Biochemist: The target is a carbohydrate-binding domain-containing protein from an Oscillospiraceae bacterium.

Its sequence is: MNITTTSLYNLTSAEVEFSACEDTVKIKVPDHDEGFGIIVKNNATTDGTVIIKGGNSVLAMGDMAVDVKKGSETLINLKDTGRFKNVHGEDAGYIVLNISGVTSSSIELFAFGL

The starting minibinder is: GRRITKEDFERIRPFARKVLDKLIEEGRVHLVIEDGDLDEDAAAYVLAMLAEKGILDEELEKLIKEYQ

This is the structural model for those sequences.
């Protein structure tokens, strides 16, 4: 599943639309200096985990596991995406998320540039 | 549609951090910060969450009135 970010630096307007996840979600990193915000909505009856995969650049520092509580929204603020960004291979230009612990379609997300 | 405009940002910016802090205090939102400055980004998060509910204009007016 591939998602592009919504730019909030557009001086006219931006649309907010949450997408139901698949087990793997690939988010295209903006080409600009913008940071990266993710709002995760867990509609399941149990807690889940969103794993932000470590990238393959020289800035990589490994995976980050984020607990996403049932029936709530979780805000992930990534002002510098270099830690997670892929720069080689099929996923170049993307940050990769894995959904675990819940049925992935119960997780909805919206990704936007900061 | 759930649309956020530049005017929405300008209207809530003075109050956005307080609104976000209240949502976190009430346990309605959980925050994970990796490299961000939340003071700068609070408006984006608040507006995106209000827009998701489809009640952005109504709730924004209410919040501005409450936090003026």
């Amino acid at each position: 599943m591939n998602i592009t970010t919504t730019s909030l630096y557009n001086l006219t307007s931006a649309e907010v639309e949450f997408s139901a996840c698949e087990d793997t979600v690939k988010i295209k990193v903006p080409d600009h200096d913008e940071g990266f915000g993710i709002i995760v909505k867990n509609n399941a009856t149990t807690d889940g985990t969103v794993i932000i995969k470590g990238g393959n650049s020289v800035l990589a520092m490994g995976d980050m596991a984020v607990d996403v509580k049932k029936g709530s929204e979780t805000l992930i603020n990534l002002k510098d995406t270099g830690r997670f960004k892929n720069v080689h291979g099929e996923d170049a230009g993307y940050i990769v998320l894995n959904i675990s612990g819940v049925t992935s379609s119960s997780i909805e997300l919206f990704a936007f540039g900061l | 549609g759930r649309r956020i405009t530049k005017e929405d940002f300008e209207r809530i910016r003075p109050f956005a951090r307080k609104v976000l802090d209240k949502l976190i205090e009430e346990g309605r939102v959980h925050l994970v910060i990796e490299d961000g400055d939340l003071d700068e980004d609070a408006a984006a998060y608040v507006l995106a969450m209000l827009a998701e509910k489809g009640i952005l204009d109504e709730e924004l007016e209410k919040l501005i009135k409450e936090y003026q």

Structural biologist: Every structure here, and every gain, loss or tie, is a computational estimate rather than a measurement.

Biochemist: What happens when the binder takes Asp37 to Lys, Asp41 to Glu, Tyr45 to Gly and Ala51 to Val?

Structural biologist: Predicted affinity decreases sharply, and no reliable binding arrangement emerges. Binder Tyr45 originally lies against target Ile39, Leu75, Asn77 and Phe112. Glycine would leave that mostly hydrophobic patch uncovered, although any of the four mutations could contribute.

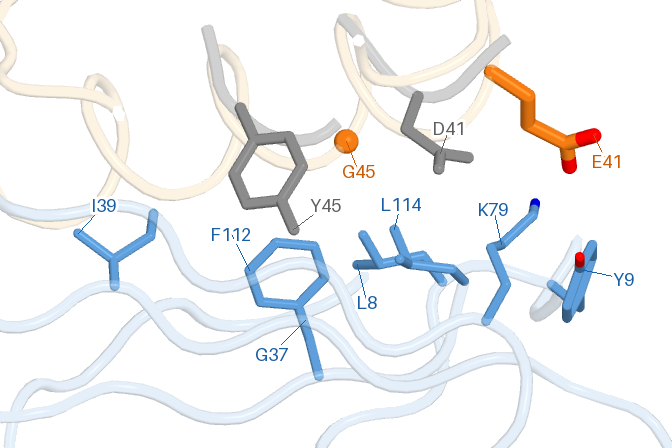
Tyr45 to Gly and Asp41 to Glu are overlaid on the earlier pose, with old side chains gray, new ones orange and target residues, including Ile39, Lys79 and Phe112, blue. Only one of the repeated predictions is pictured each time, with dashes for its possible hydrogen bonds; the text counts only contacts that most of the models share.

Biochemist: And Asp41 to Glu alone?

Structural biologist: That is favored by the calculation and becomes the incumbent, the design to beat. This helix residue keeps its salt bridge to target Lys79 and its contact with target Leu114, while trading a hydrogen bond to target Asn77 for packing against Asn77 and Lys79. The extra methylene probably lets the same charge fit more comfortably.

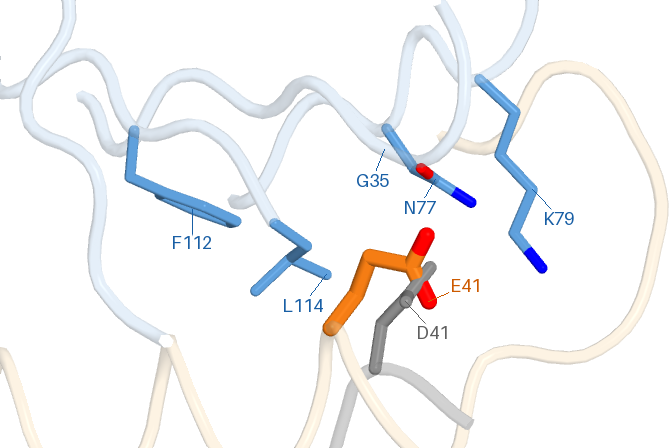
Asp41 to Glu is shown with target Asn77, Lys79 and Leu114.

Biochemist: With Glu41 kept, what about Arg3 to His, Arg13 to Lys, Leu20 to Phe and Ala48 to Lys?

Structural biologist: The design is far inferior by the score, and its placement is uncertain. The incumbent's Arg3 pairs with target Glu15, and its Ala48 sits against target Val16 and Phe110. Losing that salt bridge or pushing lysine into a nonpolar spot could each be costly.

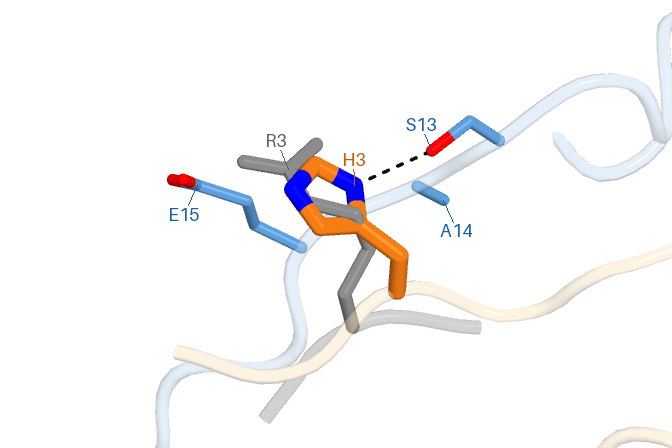
Arg3 to His appears beside target Ser13, Ala14 and Glu15.

Biochemist: How do Arg2 to Glu, Leu31 to Arg, Ile33 to Lys and Tyr45 to Glu fare?

Structural biologist: They are predicted to destabilize the complex greatly, leaving no dependable model of it. Binder Leu31 and Tyr45 both cover target Leu75 in the incumbent. Charged replacements plausibly suit that greasy surface poorly, but their effects are not separated here.

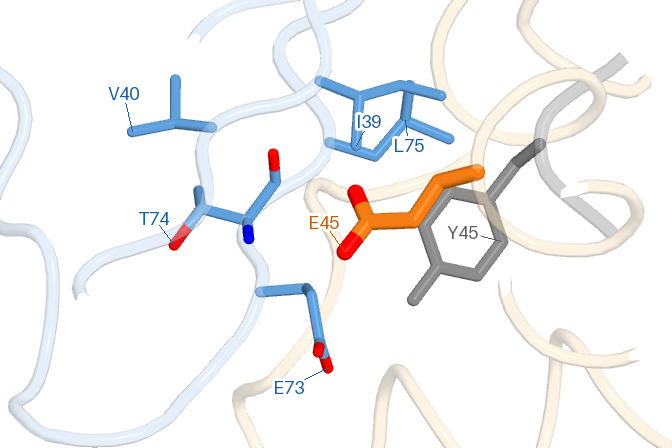
Tyr45 to Glu is overlaid on the earlier pose near target Ile39, Glu73 and Leu75.

Biochemist: What does Ile4 to Asn do?

Structural biologist: Predicted affinity decreases steeply, and the binder cannot be placed with confidence. Its Ile4, in the first strand, makes a backbone hydrogen bond with target Ala14 and rests its side chain on target Val16. A polar amide is probably a poor substitute in that hydrophobic contact.

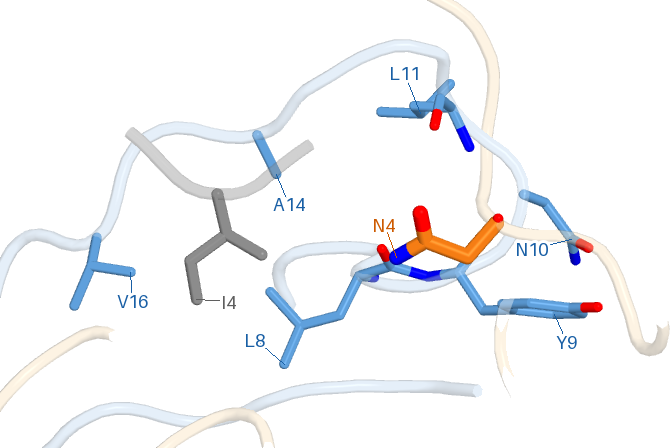
Ile4 to Asn is overlaid on the earlier pose near target Leu8, Ala14 and Val16.

Biochemist: What about Arg13 to Ala, Leu20 to Gln, Glu34 to Asp and Asp35 to Phe?

Structural biologist: The set is strongly disfavored by the calculation and yields no trustworthy pose. In the incumbent, Arg13 hydrogen-bonds to target Tyr9, and loop residue Glu34 forms a salt bridge with target Arg83. Alanine cannot supply the first, and aspartate may be too short for the second, though no single cause is isolated.

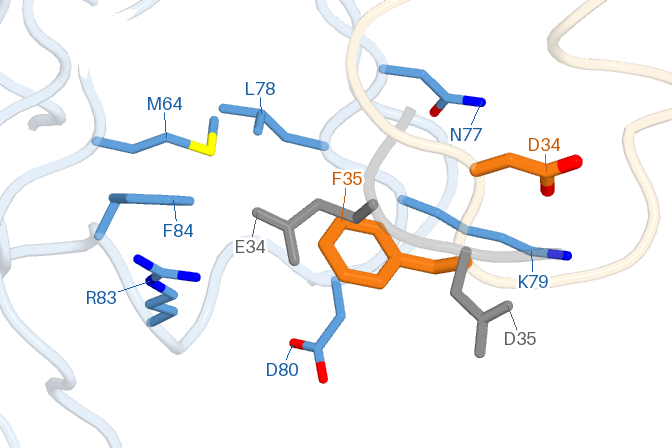
Glu34 to Asp and Asp35 to Phe appear with target Leu78, Asp80 and Arg83.

Biochemist: And Leu38 to Asn?

Structural biologist: It is inferior to the incumbent by the score. The loop leucine leans on target Asn77, whereas asparagine only grazes target Lys79. Nearby, binder Glu34 loses its backbone bond to target Asn77 and its salt bridge to target Arg83. Despite new polar contacts elsewhere, this suggests leucine helps seat the loop.

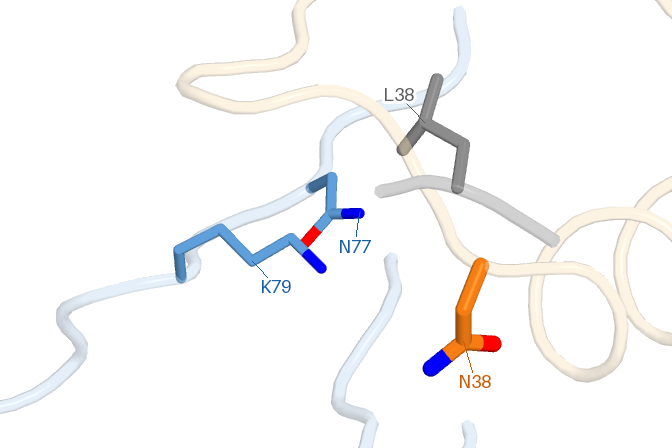
Leu38 to Asn is shown with target Asn77 and Lys79.

Biochemist: What follows from Glu52 to Phe?

Structural biologist: Predicted affinity decreases. Either side chain reaches target Phe18 from the binder's third helix, but only glutamate forms a salt bridge with target Lys41. That pairing seems to be worth more than the ring's packing, even with the like charge of target Glu108 close by.

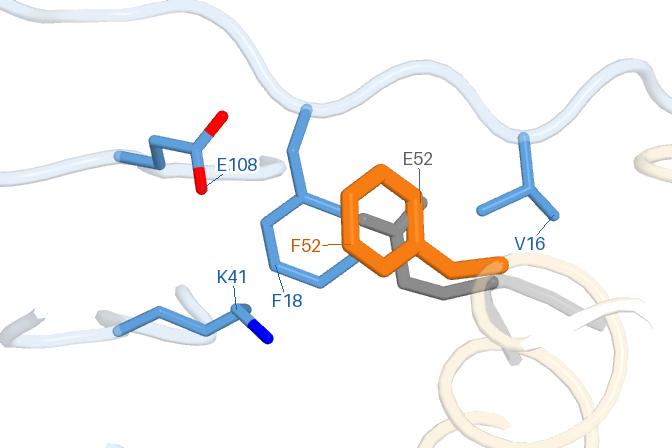
Glu52 to Phe appears among target Phe18, Lys41 and Glu108.

Biochemist: How does Ile4 to Ala compare with the incumbent?

Structural biologist: It is predicted to destabilize the complex severely, with no well-defined arrangement remaining. Alanine is nonpolar but has little reach toward target Val16. Taken with the asparagine result, this suggests the position needs hydrophobic bulk.

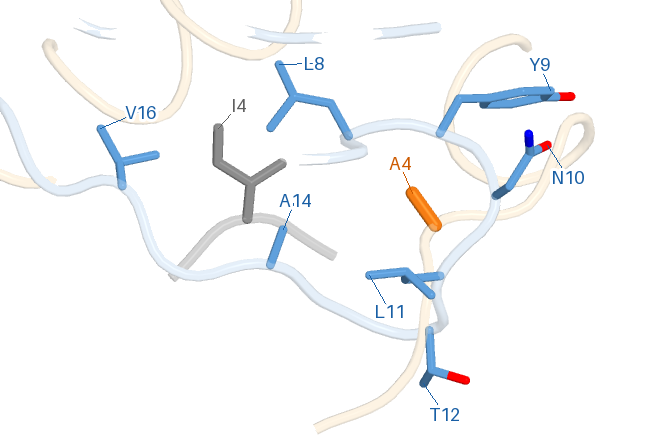
Ile4 to Ala is overlaid on the earlier pose beside target Leu8, Ala14 and Val16.

Biochemist: And Thr5 to Met?

Structural biologist: Predicted affinity is essentially unchanged, so the incumbent stays. Both residues touch target Ser13 from the binder's first strand, and the longer side chain finds no additional partner.

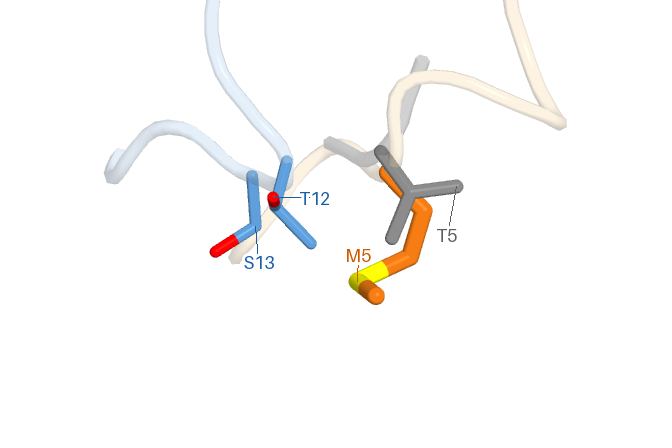
Thr5 to Met is shown with target Thr12 and Ser13.

Biochemist: What does Arg2 to Tyr do?

Structural biologist: The calculation disfavors it. The strand's backbone hydrogen bond with target Val16 survives, while binder Glu41 loses its packing against target Asn77. That distant change offers no clear explanation.

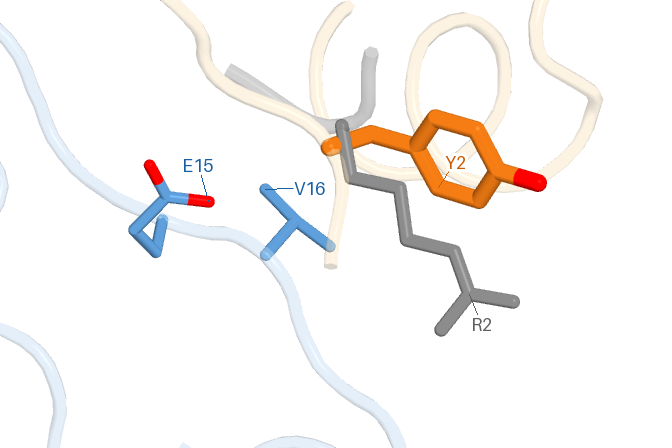
Arg2 to Tyr appears beside target Glu15 and Val16.

Biochemist: And Arg2 to Val?

Structural biologist: This design is far inferior by the score. The same backbone bond persists, and binder Gly1 even gains one to target Glu15, so the contacts do not account for the drop. Arginine's positive charge may help near that glutamate, but this is conjecture.

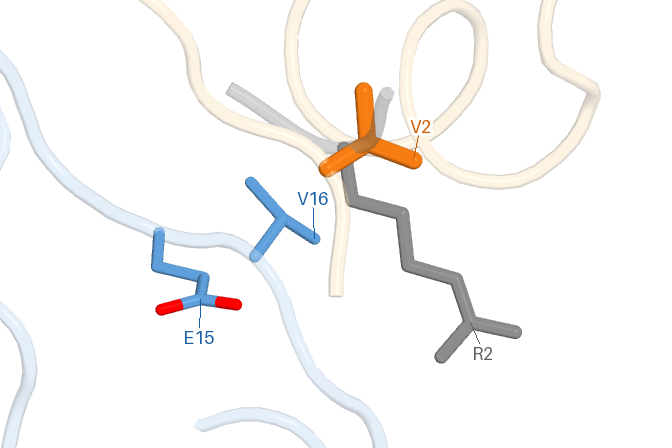
Arg2 to Val is drawn with target Glu15 and Val16.

Biochemist: What about Phe9 to Tyr?

Structural biologist: Predicted affinity decreases. From the binder's first helix, phenylalanine nestles against target Tyr9 and Leu114, whereas tyrosine merely brushes target Leu11. The added hydroxyl may be hard to accommodate in that position.

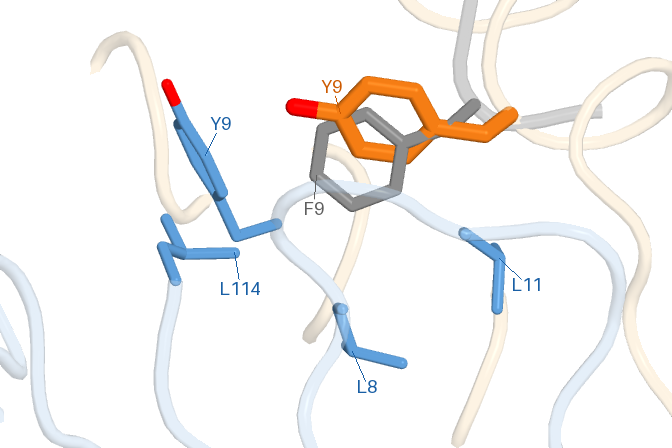
Phe9 to Tyr appears among target Tyr9, Leu11 and Leu114.

Biochemist: How do Arg3 to His, Arg13 to Leu, Glu34 to Val and Gly36 to Tyr fare?

Structural biologist: Together they are predicted to destabilize the complex. Salt bridges to target Glu15 and Arg83 disappear, as do hydrogen bonds to target Ser13 and Tyr9, and the new tyrosine scarcely reaches the target. Fresh salt bridges to target Lys79 and Glu73 apparently fail to compensate.

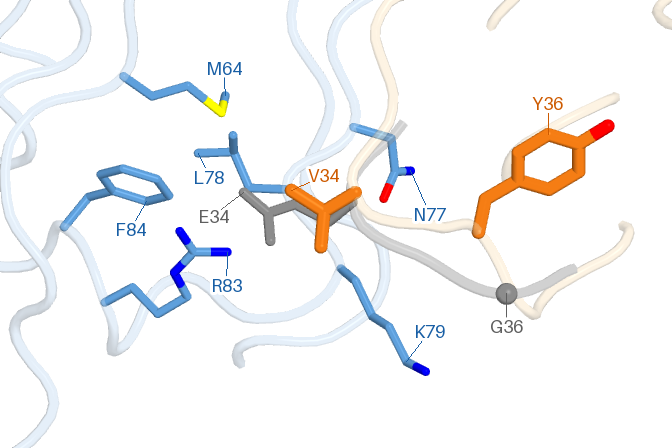
Glu34 to Val and Gly36 to Tyr are shown with target Asn77, Leu78 and Arg83.

Biochemist: What about Gly1 to Ser, Val29 to Pro, Glu41 to Val and Ala44 to Ile?

Structural biologist: Predicted affinity increases, and all four pass into the new incumbent. Binder Ser1 gains a hydrogen bond to target Glu15, and binder Pro29 lies against target Glu73 and Leu75, where valine hardly makes contact. Binder Val41 gives up the salt bridge to target Lys79 but packs against target Leu75, Asn77 and Phe112, while binder Ile44 brings a larger side chain to that same phenylalanine. Better hydrophobic coverage is a plausible reason, though no one mutation can take the credit.

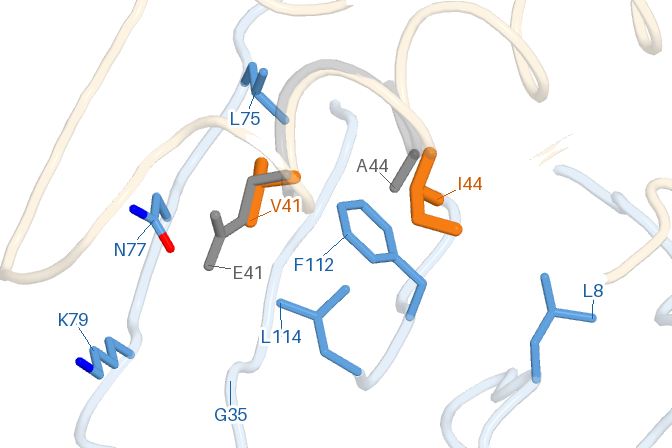
Glu41 to Val and Ala44 to Ile appear with target Leu75, Asn77, Lys79 and Phe112.

Biochemist: On that background, what does Ile33 to Ser do?

Structural biologist: It is predicted to stabilize the complex and is carried forward. Isoleucine in the binder's second strand only skims target Asn77, whereas serine hydrogen-bonds to it. A small hydroxyl-bearing residue seems a better match for that polar amide.

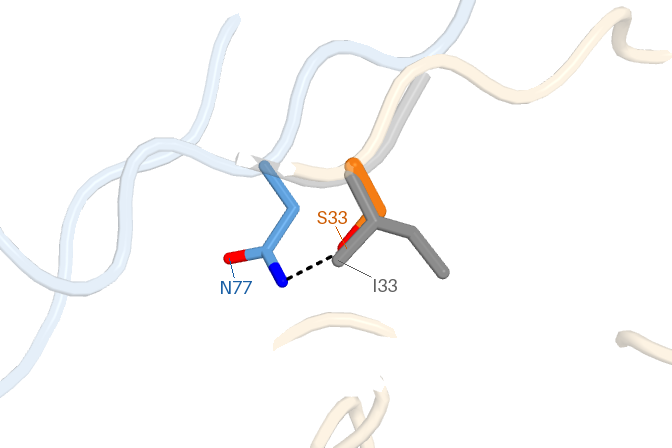
Ile33 to Ser is shown beside target Asn77.

Biochemist: And Gly27 to Ser?

Structural biologist: It is disfavored by the calculation. The loop glycine has a marginal contact with target Ser72, and serine has no consistent partner. The contacts explain little, but glycine may permit a backbone turn that serine strains.

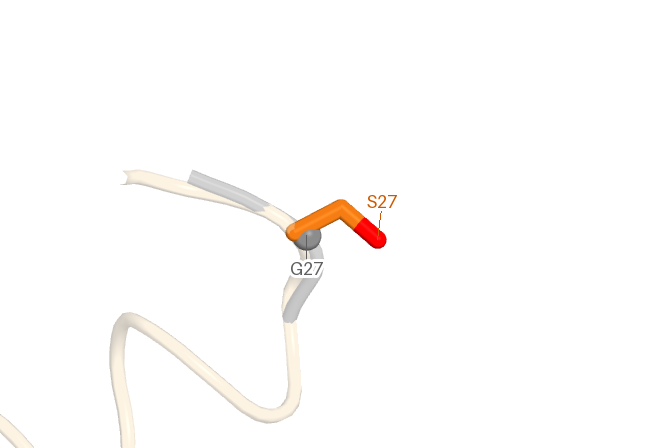
Gly27 to Ser is shown with no target residue near enough to draw.

Biochemist: What happens with Arg2 to His, Lys6 to Ile, Leu31 to Val and Ile44 to Leu?

Structural biologist: Predicted affinity decreases. Binder Leu44 adds contacts with target Leu8 and Gly113, and binder positions 2 and 31 keep their partners. However, replacing binder Lys6 exchanges hydrogen bonds to the backbone of target Tyr9 and Thr12 for nonpolar packing. That may be the cost, as may losing binder Arg2, whose single replacements are also disfavored.

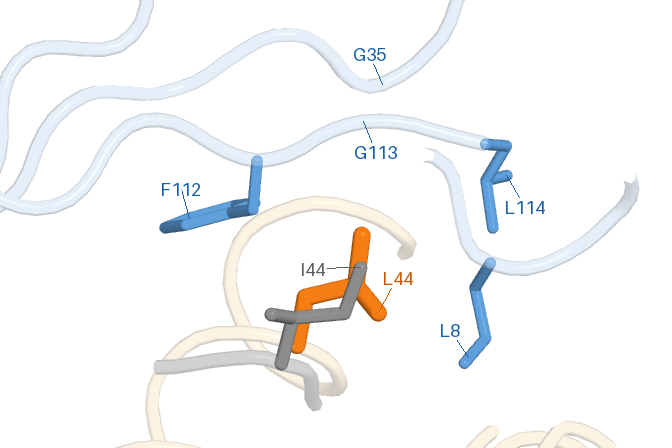
Ile44 to Leu appears among target Leu8, Phe112, Gly113 and Leu114.

Biochemist: How does Ala48 to Tyr fare?

Structural biologist: It is inferior by the score. Alanine fits against target Val16 and Phe110. Tyrosine extends to target Phe18 and Ile39 and hydrogen-bonds to target Lys41 and Glu73, but it leaves Phe110, and binder Ile4, Met49 and Ala51 each lose a contact. The ring may wedge the helix out of its close fit.

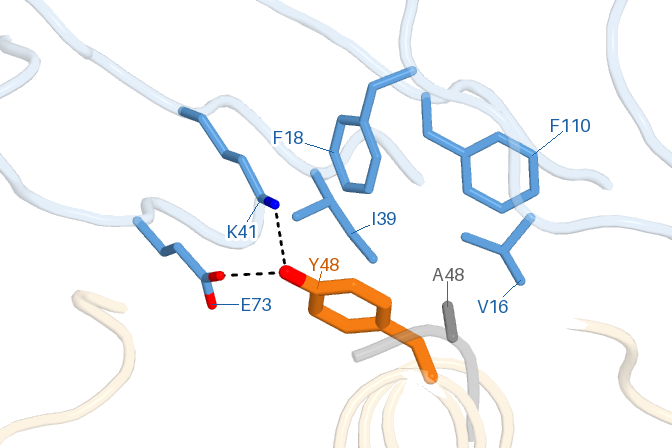
Ala48 to Tyr is shown with target Val16, Phe18, Lys41, Glu73 and Phe110.

Biochemist: Which design is best overall?

Structural biologist: The one carrying Gly1 to Ser, Val29 to Pro, Ile33 to Ser, Asp41 to Val and Ala44 to Ile. It is far superior to the start by the score, and its interface is confidently predicted.

Its sequence is: SRRITKEDFERIRPFARKVLDKLIEEGRPHLVSEDGDLDEVAAIYVLAMLAEKGILDEELEKLIKEYQ

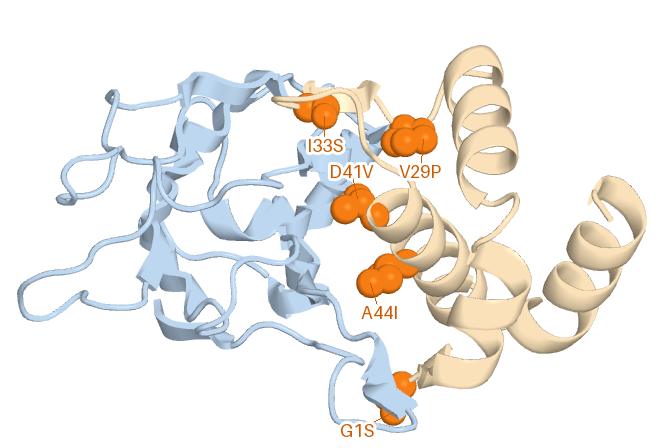
The whole final complex shows the target in pale blue and the binder in pale orange, with side chains that differ from the start as orange spheres.

Biochemist: So what does this target want from a binder?

Structural biologist: The predictions favor two strands paired with the target's backbone. Binder residues 2 and 4 bond to target Val16 and Ala14, and binder residues 30 and 32 bond to target Glu73, Leu75 and Asn77.

They also favor hydrophobic cover over target Val16, Ile39, Leu75, Phe110 and Phe112. On the binder, that means a bulky Ile4 and a small Ala48, along with Pro29, Leu31, Val41, Ile44 and Tyr45, whose individual shares are unresolved. Around this core, the preferred polar partners are binder Ser33 for target Asn77 and binder Glu52 for target Lys41. With less direct support, binder Arg3 and Glu34 pair with target Glu15 and Arg83.

The calculations argue against making binder position 4 small or polar, crowding position 48, removing the charge at 52 and, more tentatively, putting charges at 31 or 45. They also favor keeping the binder's Arg2, Phe9, Gly27 and Leu38, even where the contacts reveal little about why.